Substitutions in a nanobody modelled against a Vulcanibacillus modesticaldus tRNA methyltransferase

The binder covered a largely helical surface of the target, where aromatic and aliphatic side chains lay among charged and polar ones. The target sequence, which may represent one domain, came from a Vulcanibacillus modesticaldus tRNA methyltransferase. All structures and outcomes were computed predictions, not measurements.

Target sequence: MNSKLNPITRKFVNQRINTITPAELINLANQYHIPLSIEEAVNIIRILRKEKINIANKHQIMRLIKKIEKVVPPKTFKKIINLLKQF

Starting nanobody: QVQLQESGGGLEQAGDSLRLSCAASGLTLSLYDMGWFRQAPGKEREFVAYISNGGSFTYYTNSVKGRFTISRDNAKNTVYLQMNSLKPEDTAVYYCARPRNALLFSPESTPDYWGQGTQVTVSS

Computed backbone of the complex, before any changes:
Amino acid sequence: MNSKLNPITRKFVNQRINTITPAELINLANQYHIPLSIEEAVNIIRILRKEKINIANKHQIMRLIKKIEKVVPPKTFKKIINLLKQF
Amino acid sequence: QVQLQESGGGLEQAGDSLRLSCAASGLTLSLYDMGWFRQAPGKEREFVAYISNGGSFTYYTNSVKGRFTISRDNAKNTVYLQMNSLKPEDTAVYYCARPRNALLFSPESTPDYWGQGTQVTVSS
């Protein structure tokens, strides 16, 4: 996966991540074999909705990842990190 | 076995409307983001429209914005493309497709699965 997205893809991904719902997150995560409970998905979305996200802002993304670590089990968090390393 | 089957294509005049359907078997569409692509004669396949698995997000290529609407009916396991104000430039084979990954790939990226396509021809 290219870690630097072209402008069109970046715009699309930013729009998607700023609108994704807990149910959509659960479905997406299952596609990557990362099962999320409803409570975990809701907690992740609450974190994501507190600010407008720009995936090109590495500092913002790292801070959000640290917050997400606190609301999912360690095994789940490891799977999320392994997935994100592919970018 | 996953199968996507498009239908509803045909010969139309400019200004007409047409609705395409994409029915799936072997795949529960409500779990996936879905899209429409098209391929005009002599051209590369191009992205047309995208819809998220819950329907909360849609995205369109510029040439169809305001004219085309993607939708889904999860109870029927079907995705639709409503095409209004058709133009000769819309002439193409239209494909229903499942994108690889809505959060990690361009909506224009090669999808996991394709339908067989349905021909739309628009005369002036």

Residues were numbered sequentially along each chain, without an antibody numbering scheme. Each step was made on, and compared with, the best design so far, called the template.

In step 1, our model estimated that Ser52→Lys + Ser106→Gln diminished binding. In the template, Ser52 in CDR2 hydrogen-bonded to target Glu24, and Ser106 in CDR3 rested against target Thr9. The variant could not be placed reliably. Lysine complements glutamate in charge, but either longer side chain may have been too large for its site. The template was kept.

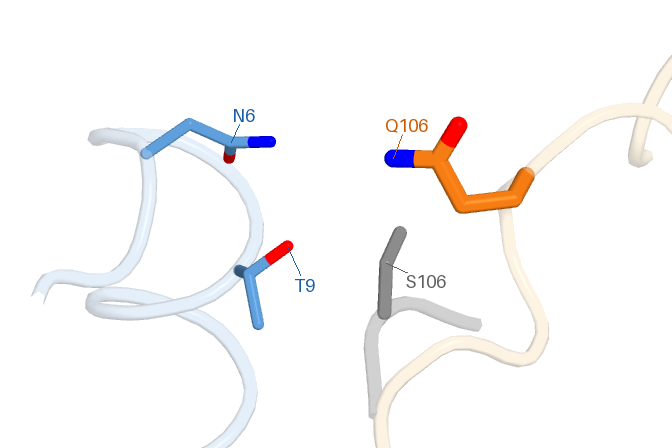
Ser106→Gln laid onto the template's pose near target Asn6 and Thr9, with the old side chain gray, the new one orange and target residues blue. Here and below, any dashes link polar atoms that lie close in one sampled model; only those that persist from model to model count as bonds in the text.

In step 2, Phe105→Ala appeared favorable to predicted binding. The CDR3 phenylalanine had lain against target Met1, whereas alanine only grazed target Thr9, Phe12 and Val13. Binder Leu104 gained contact with target Val13, and binder Asn101 switched its hydrogen bond from target Tyr32 to Arg16, while the backbone of binder Leu31 lost its bond to target Gln31. Removing the ring probably let the loop settle differently. This variant became the template.

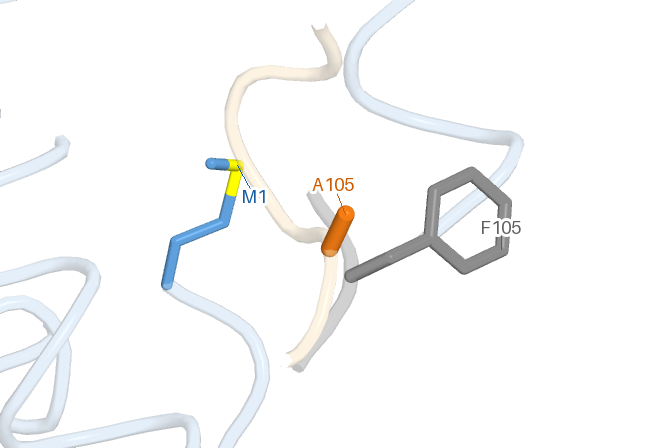
Phe105→Ala, shown with target Met1.

With Tyr50→Arg in step 3, predicted binding came out far weaker than for the template. Tyr50 in CDR2 had leaned on target Phe12, and no dependable pose emerged for the variant. Replacing an aromatic partner for Phe12 with a positive charge near target Arg16 was a plausible cause. The substitution was dropped.

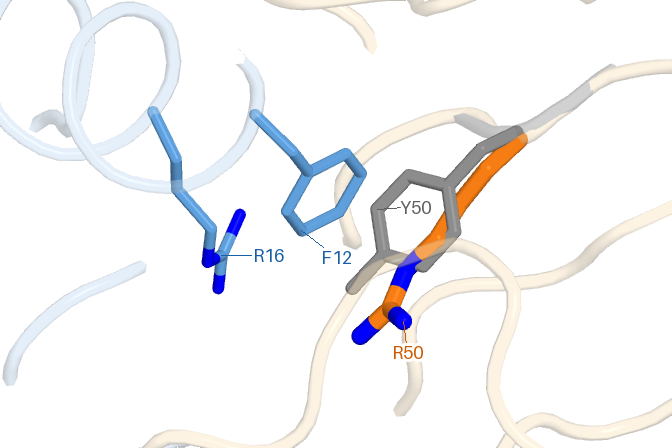
Tyr50→Arg laid onto the template's pose beside target Phe12 and Arg16.

Once Phe57→Asn + Leu104→Ile were made in step 4, the binder was expected to grip the target far more loosely. Phe57 in CDR2 had spanned target Phe12, Gln15 and Arg16, and Leu104 in CDR3 had touched target Met1, Val13 and Phe87. Both largely nonpolar contacts were altered together and the resulting pose was uncertain, so this step alone could not apportion the loss. Neither change was kept.

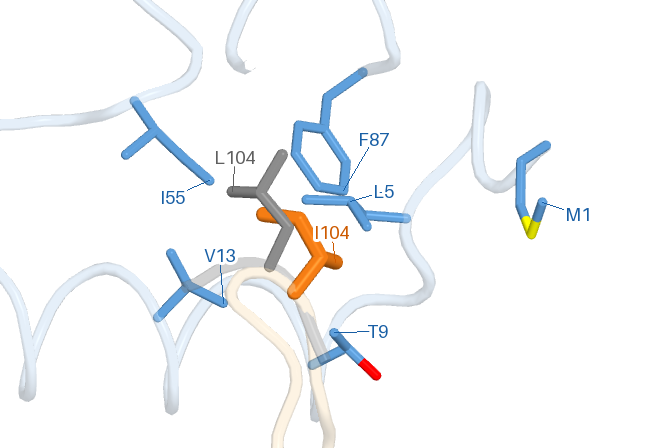
Leu104→Ile with target Met1, Leu5, Thr9, Val13, Ile55 and Phe87.

Bearing Phe57→Asn alone in step 5, the binder was predicted to bind less strongly, again without a reliable pose. A short amide probably could not replace the ring's broad contact with target Phe12, Gln15 and Arg16. The loss was smaller than in step 4, suggesting that isoleucine at binder position 104 had added a cost there. The template stood.

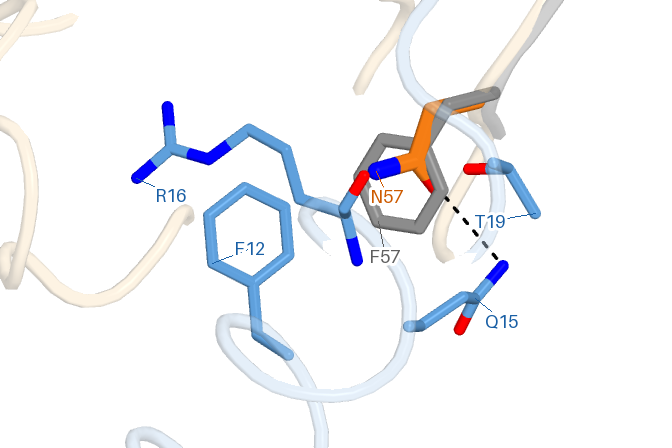
Phe57→Asn with target Phe12, Gln15, Arg16 and Thr19.

In step 6, Leu31→Asn + Tyr59→Phe hindered computed binding. Leu31 in CDR1 had only brushed target Asn27, and asparagine made no persistent contact. In CDR2, Phe59 kept the tyrosine's contacts with target Phe12 and Gln15 and added Ile8 and Lys11. Binder Tyr50 and Ser106 gained hydrogen bonds to target Arg16 and Thr9, respectively, but CDR2 lost some contacts with target Glu24 and Thr19. These mixed changes did not clearly explain the decline, and the pair was discarded.

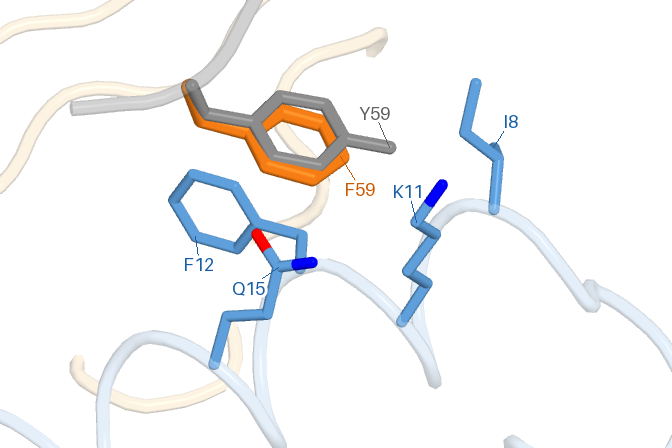
Tyr59→Phe with target Ile8, Lys11, Phe12 and Gln15.

In step 7, our model estimated that Ser52→Ala + Leu104→Phe weakened binding. Alanine lacked the hydroxyl that had bonded to target Glu24, and phenylalanine brought a bulkier, rigid group to the leucine's site among target Met1, Val13 and Phe87. Either could have been responsible, and no trustworthy pose was available to distinguish them. The template was unchanged.

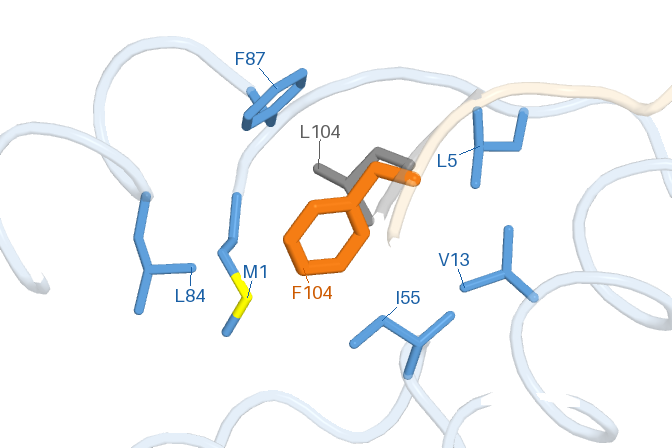
Leu104→Phe with target Met1, Leu5, Val13, Ile55, Leu84 and Phe87.

In step 8, Tyr50→Arg + Phe57→Asn seemed unfavorable to predicted binding. Arg50 still touched target Phe12 but lay close to the like charge of target Arg16. Asn57 stayed against target Gln15 and Arg16 and hydrogen-bonded to Thr19 and the Gln15 backbone, yet no longer reached Phe12. Binder Asn53 also lost hold of target Asn27. The new polar bonds apparently did not compensate, although the contacts did not explain why the pair fared less poorly than Tyr50→Arg alone. It was not retained.

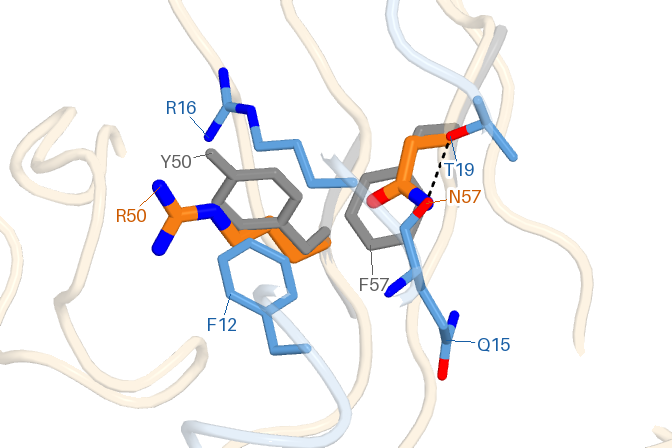
Phe57→Asn and Tyr50→Arg with target Phe12, Gln15, Arg16 and Thr19.

With Gly54→Ser in step 9, modelled binding came out weaker. The CDR2 glycine had bonded to target Glu24 through its backbone, whereas serine touched Glu24 and bonded through its side chain. However, binder Gly55 lost its backbone bond to Glu24, and binder Asn53 lost its contacts with target Asn27. In this template, the hydroxyl seemed to come at the expense of neighboring interactions, and glycine was kept.

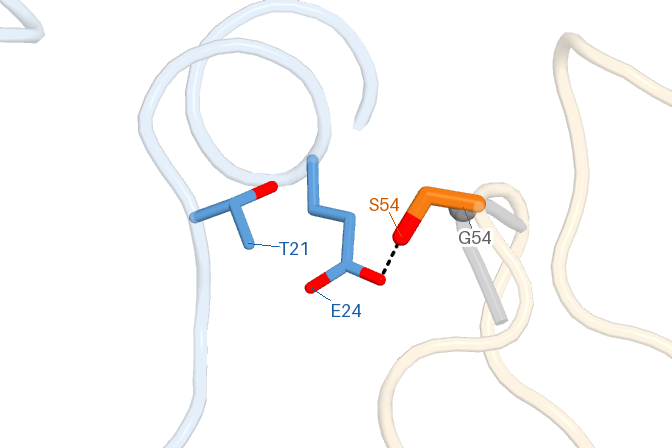
Gly54→Ser with target Thr21 and Glu24.

Once Asn53→Ser + Tyr59→Phe were made in step 10, the binder was expected to grip the target more tightly. Asn53 in CDR2 had rested against target Glu24 and Asn27 and hydrogen-bonded to the latter, while serine scarcely touched either. As in step 6, Phe59 extended its contacts to target Ile8 and Lys11, and binder Ser106 gained a bond to target Thr9. The backbones of binder Gly55 and Ser56 lost bonds to Glu24. A ring without a hydroxyl may have suited the nonpolar surface around Ile8, but Phe59 had also appeared in a losing pair, so neither substitution could be credited alone. Both entered the template.

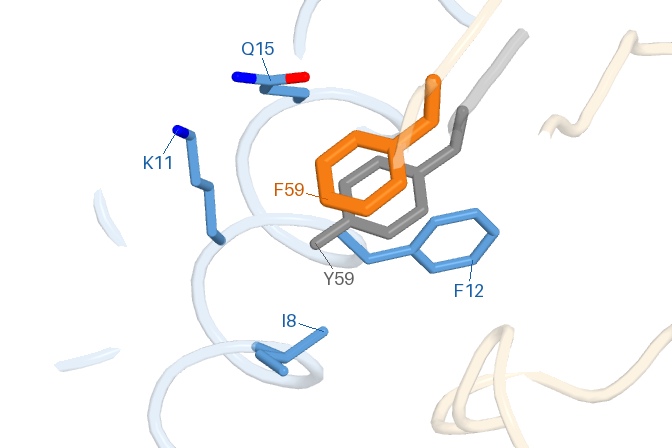
Tyr59→Phe beside target Ile8, Lys11, Phe12 and Gln15.

Bearing Phe57→Val in step 11, the binder was predicted to bind far less strongly. Valine touched target Arg16 and Thr19 but missed Phe12 and Gln15, which the ring had covered. Backbone hydrogen bonds gained from CDR2 to target Glu24 and Gln15 did not offset this. Nonpolar character alone thus seemed insufficient at this position, where reach probably mattered too. Phenylalanine was retained.

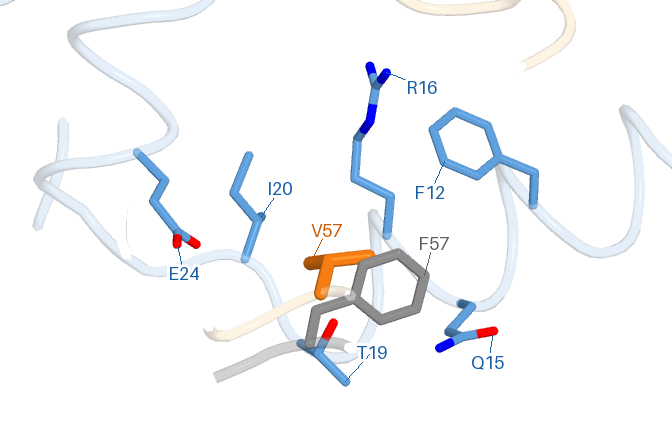
Phe57→Val with target Phe12, Gln15, Arg16, Thr19, Ile20 and Glu24.

In step 12, Phe57→Glu + Asn101→Leu greatly hindered predicted binding, and the variant's placement was uncertain. Asn101 in CDR3 had hydrogen-bonded to target Arg16 while touching Leu28 and Gln31, and a leucine side chain could not form that bond. Glutamate might have paired with Arg16, but it also put a charge beside target Phe12. The effects could not be separated, and both substitutions were dropped.

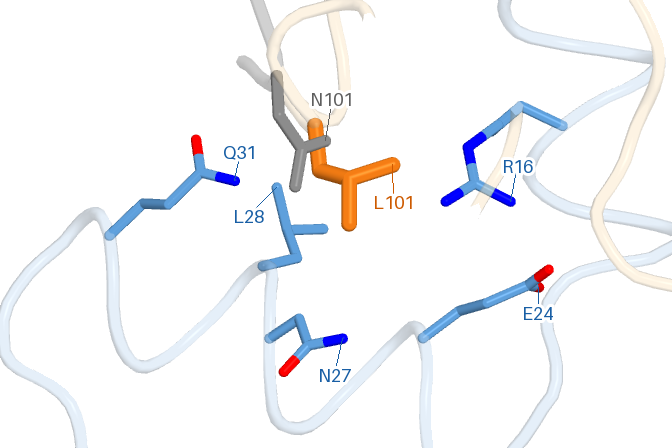
Asn101→Leu with target Arg16, Glu24, Asn27, Leu28 and Gln31.

In step 13, our model estimated that Gly54→Ser + Leu104→Ile sharply diminished binding. Ser54 kept the backbone bond to target Glu24 and added one from its side chain. Ile104 retained target Phe87 but lost Met1 and Val13, and binder Asn101 and Ala102 lost their bonds to target Arg16. Isoleucine branches closer to the backbone than leucine and may have unsettled CDR3, consistent with step 4, though it was never tested alone. The template remained.

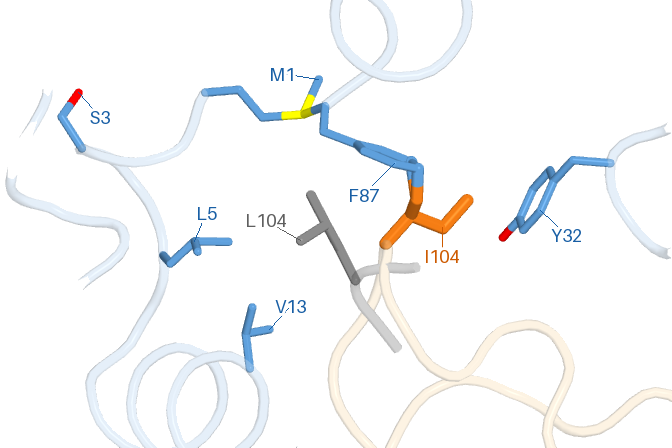
Leu104→Ile with target Met1, Ser3, Leu5, Val13, Tyr32 and Phe87.

In step 14, Tyr50→Met + Ala105→Asn appeared highly unfavorable to computed binding. Methionine removed the aromatic ring facing target Phe12, and asparagine put a larger, polar group where alanine had just skimmed target Thr9, Phe12 and Val13. Without a credible pose, either explanation remained possible. Neither substitution was carried forward.

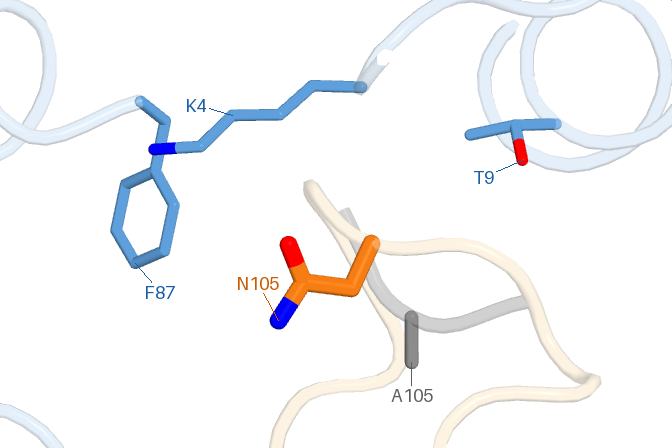
Ala105→Asn with target Lys4, Thr9 and Phe87.

With Phe57→Tyr + Asn101→Arg in step 15, predicted binding came out weaker. Tyr57 still touched target Phe12 and Arg16, hydrogen-bonded to the latter, and traded Gln15 for Thr19. Arg101 kept contact with target Gln31 but lost Leu28 and the bond to Arg16, whose positive charge it shared. Either change could have outweighed the backbone bonds that CDR2 regained with target Glu24. The pair was set aside.

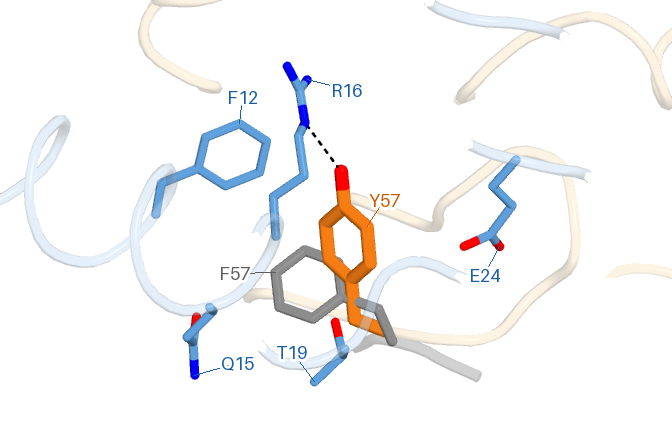
Phe57→Tyr with target Phe12, Gln15, Arg16, Thr19 and Glu24.

Once Gly54→Ser + Phe57→Met were made in step 16, the binder was expected to hold the target more tightly. Met57 preserved the contacts with target Phe12, Gln15 and Arg16. Ser54 added a side-chain bond to target Glu24, and binder Ser53 now bonded to Glu24 through both backbone and side chain. Binder Ser56 lost its bond to Glu24, and binder Asp33 came close to that like charge. Flexible methionine may have let CDR2 fit around the glutamate, but Ser54 had accompanied losses in steps 9 and 13 and Met57 was never isolated, so the gain belonged to the pair. Both were kept.

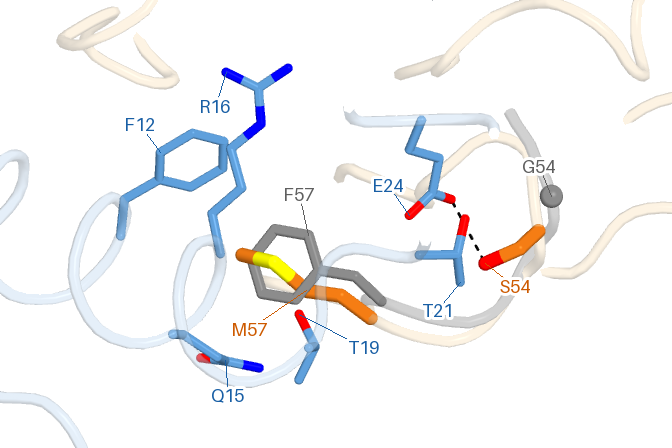
Phe57→Met and Gly54→Ser with target Phe12, Gln15, Arg16, Thr19, Thr21 and Glu24.

The best design overall carried Asn53→Ser + Gly54→Ser + Phe57→Met + Tyr59→Phe + Phe105→Ala. Its predicted binding was far better than that of the starting nanobody, and its interface was modelled with moderate confidence.

Final nanobody: QVQLQESGGGLEQAGDSLRLSCAASGLTLSLYDMGWFRQAPGKEREFVAYISSSGSMTFYTNSVKGRFTISRDNAKNTVYLQMNSLKPEDTAVYYCARPRNALLASPESTPDYWGQGTQVTVSS

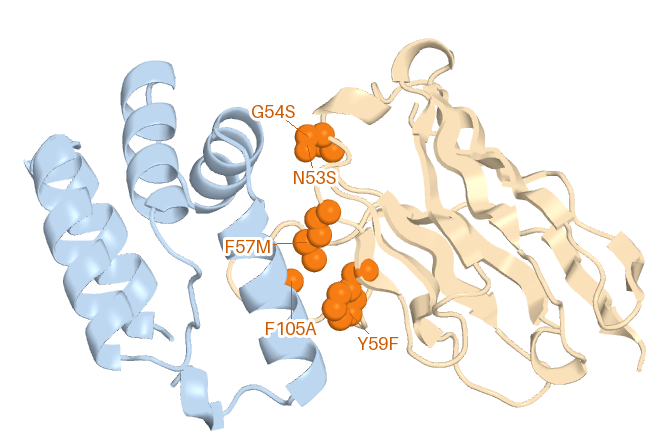
The whole final complex, with the target pale blue, the binder pale orange and side chains that differ from the start as orange spheres.

Taken together, the predictions favored a binder that surrounded target Phe12 with Tyr50, Phe59, Pro107 and a long, nonpolar residue at position 57, either phenylalanine or, alongside Ser54, methionine. Target Arg16 was met by a salt bridge from binder Asp33 and hydrogen bonds from Asn101 and the Ala102 backbone. Target Glu24 was best served by small hydroxyl-bearing residues at binder positions 52 to 54, although the value of Ser54 depended on context. In CDR3, the favored arrangement had Leu103 against target Tyr32, Leu83 and Phe87, Leu104 against target Leu5, Val13 and Phe87, a small residue at 105, and Ser106 bonded to target Thr9. The predictions argued most directly against arginine at binder position 50, short side chains at 57 and phenylalanine at 105. Replacing Ser52, Asn101, Leu104 or Ser106 also appeared best avoided, though that evidence came only from paired substitutions.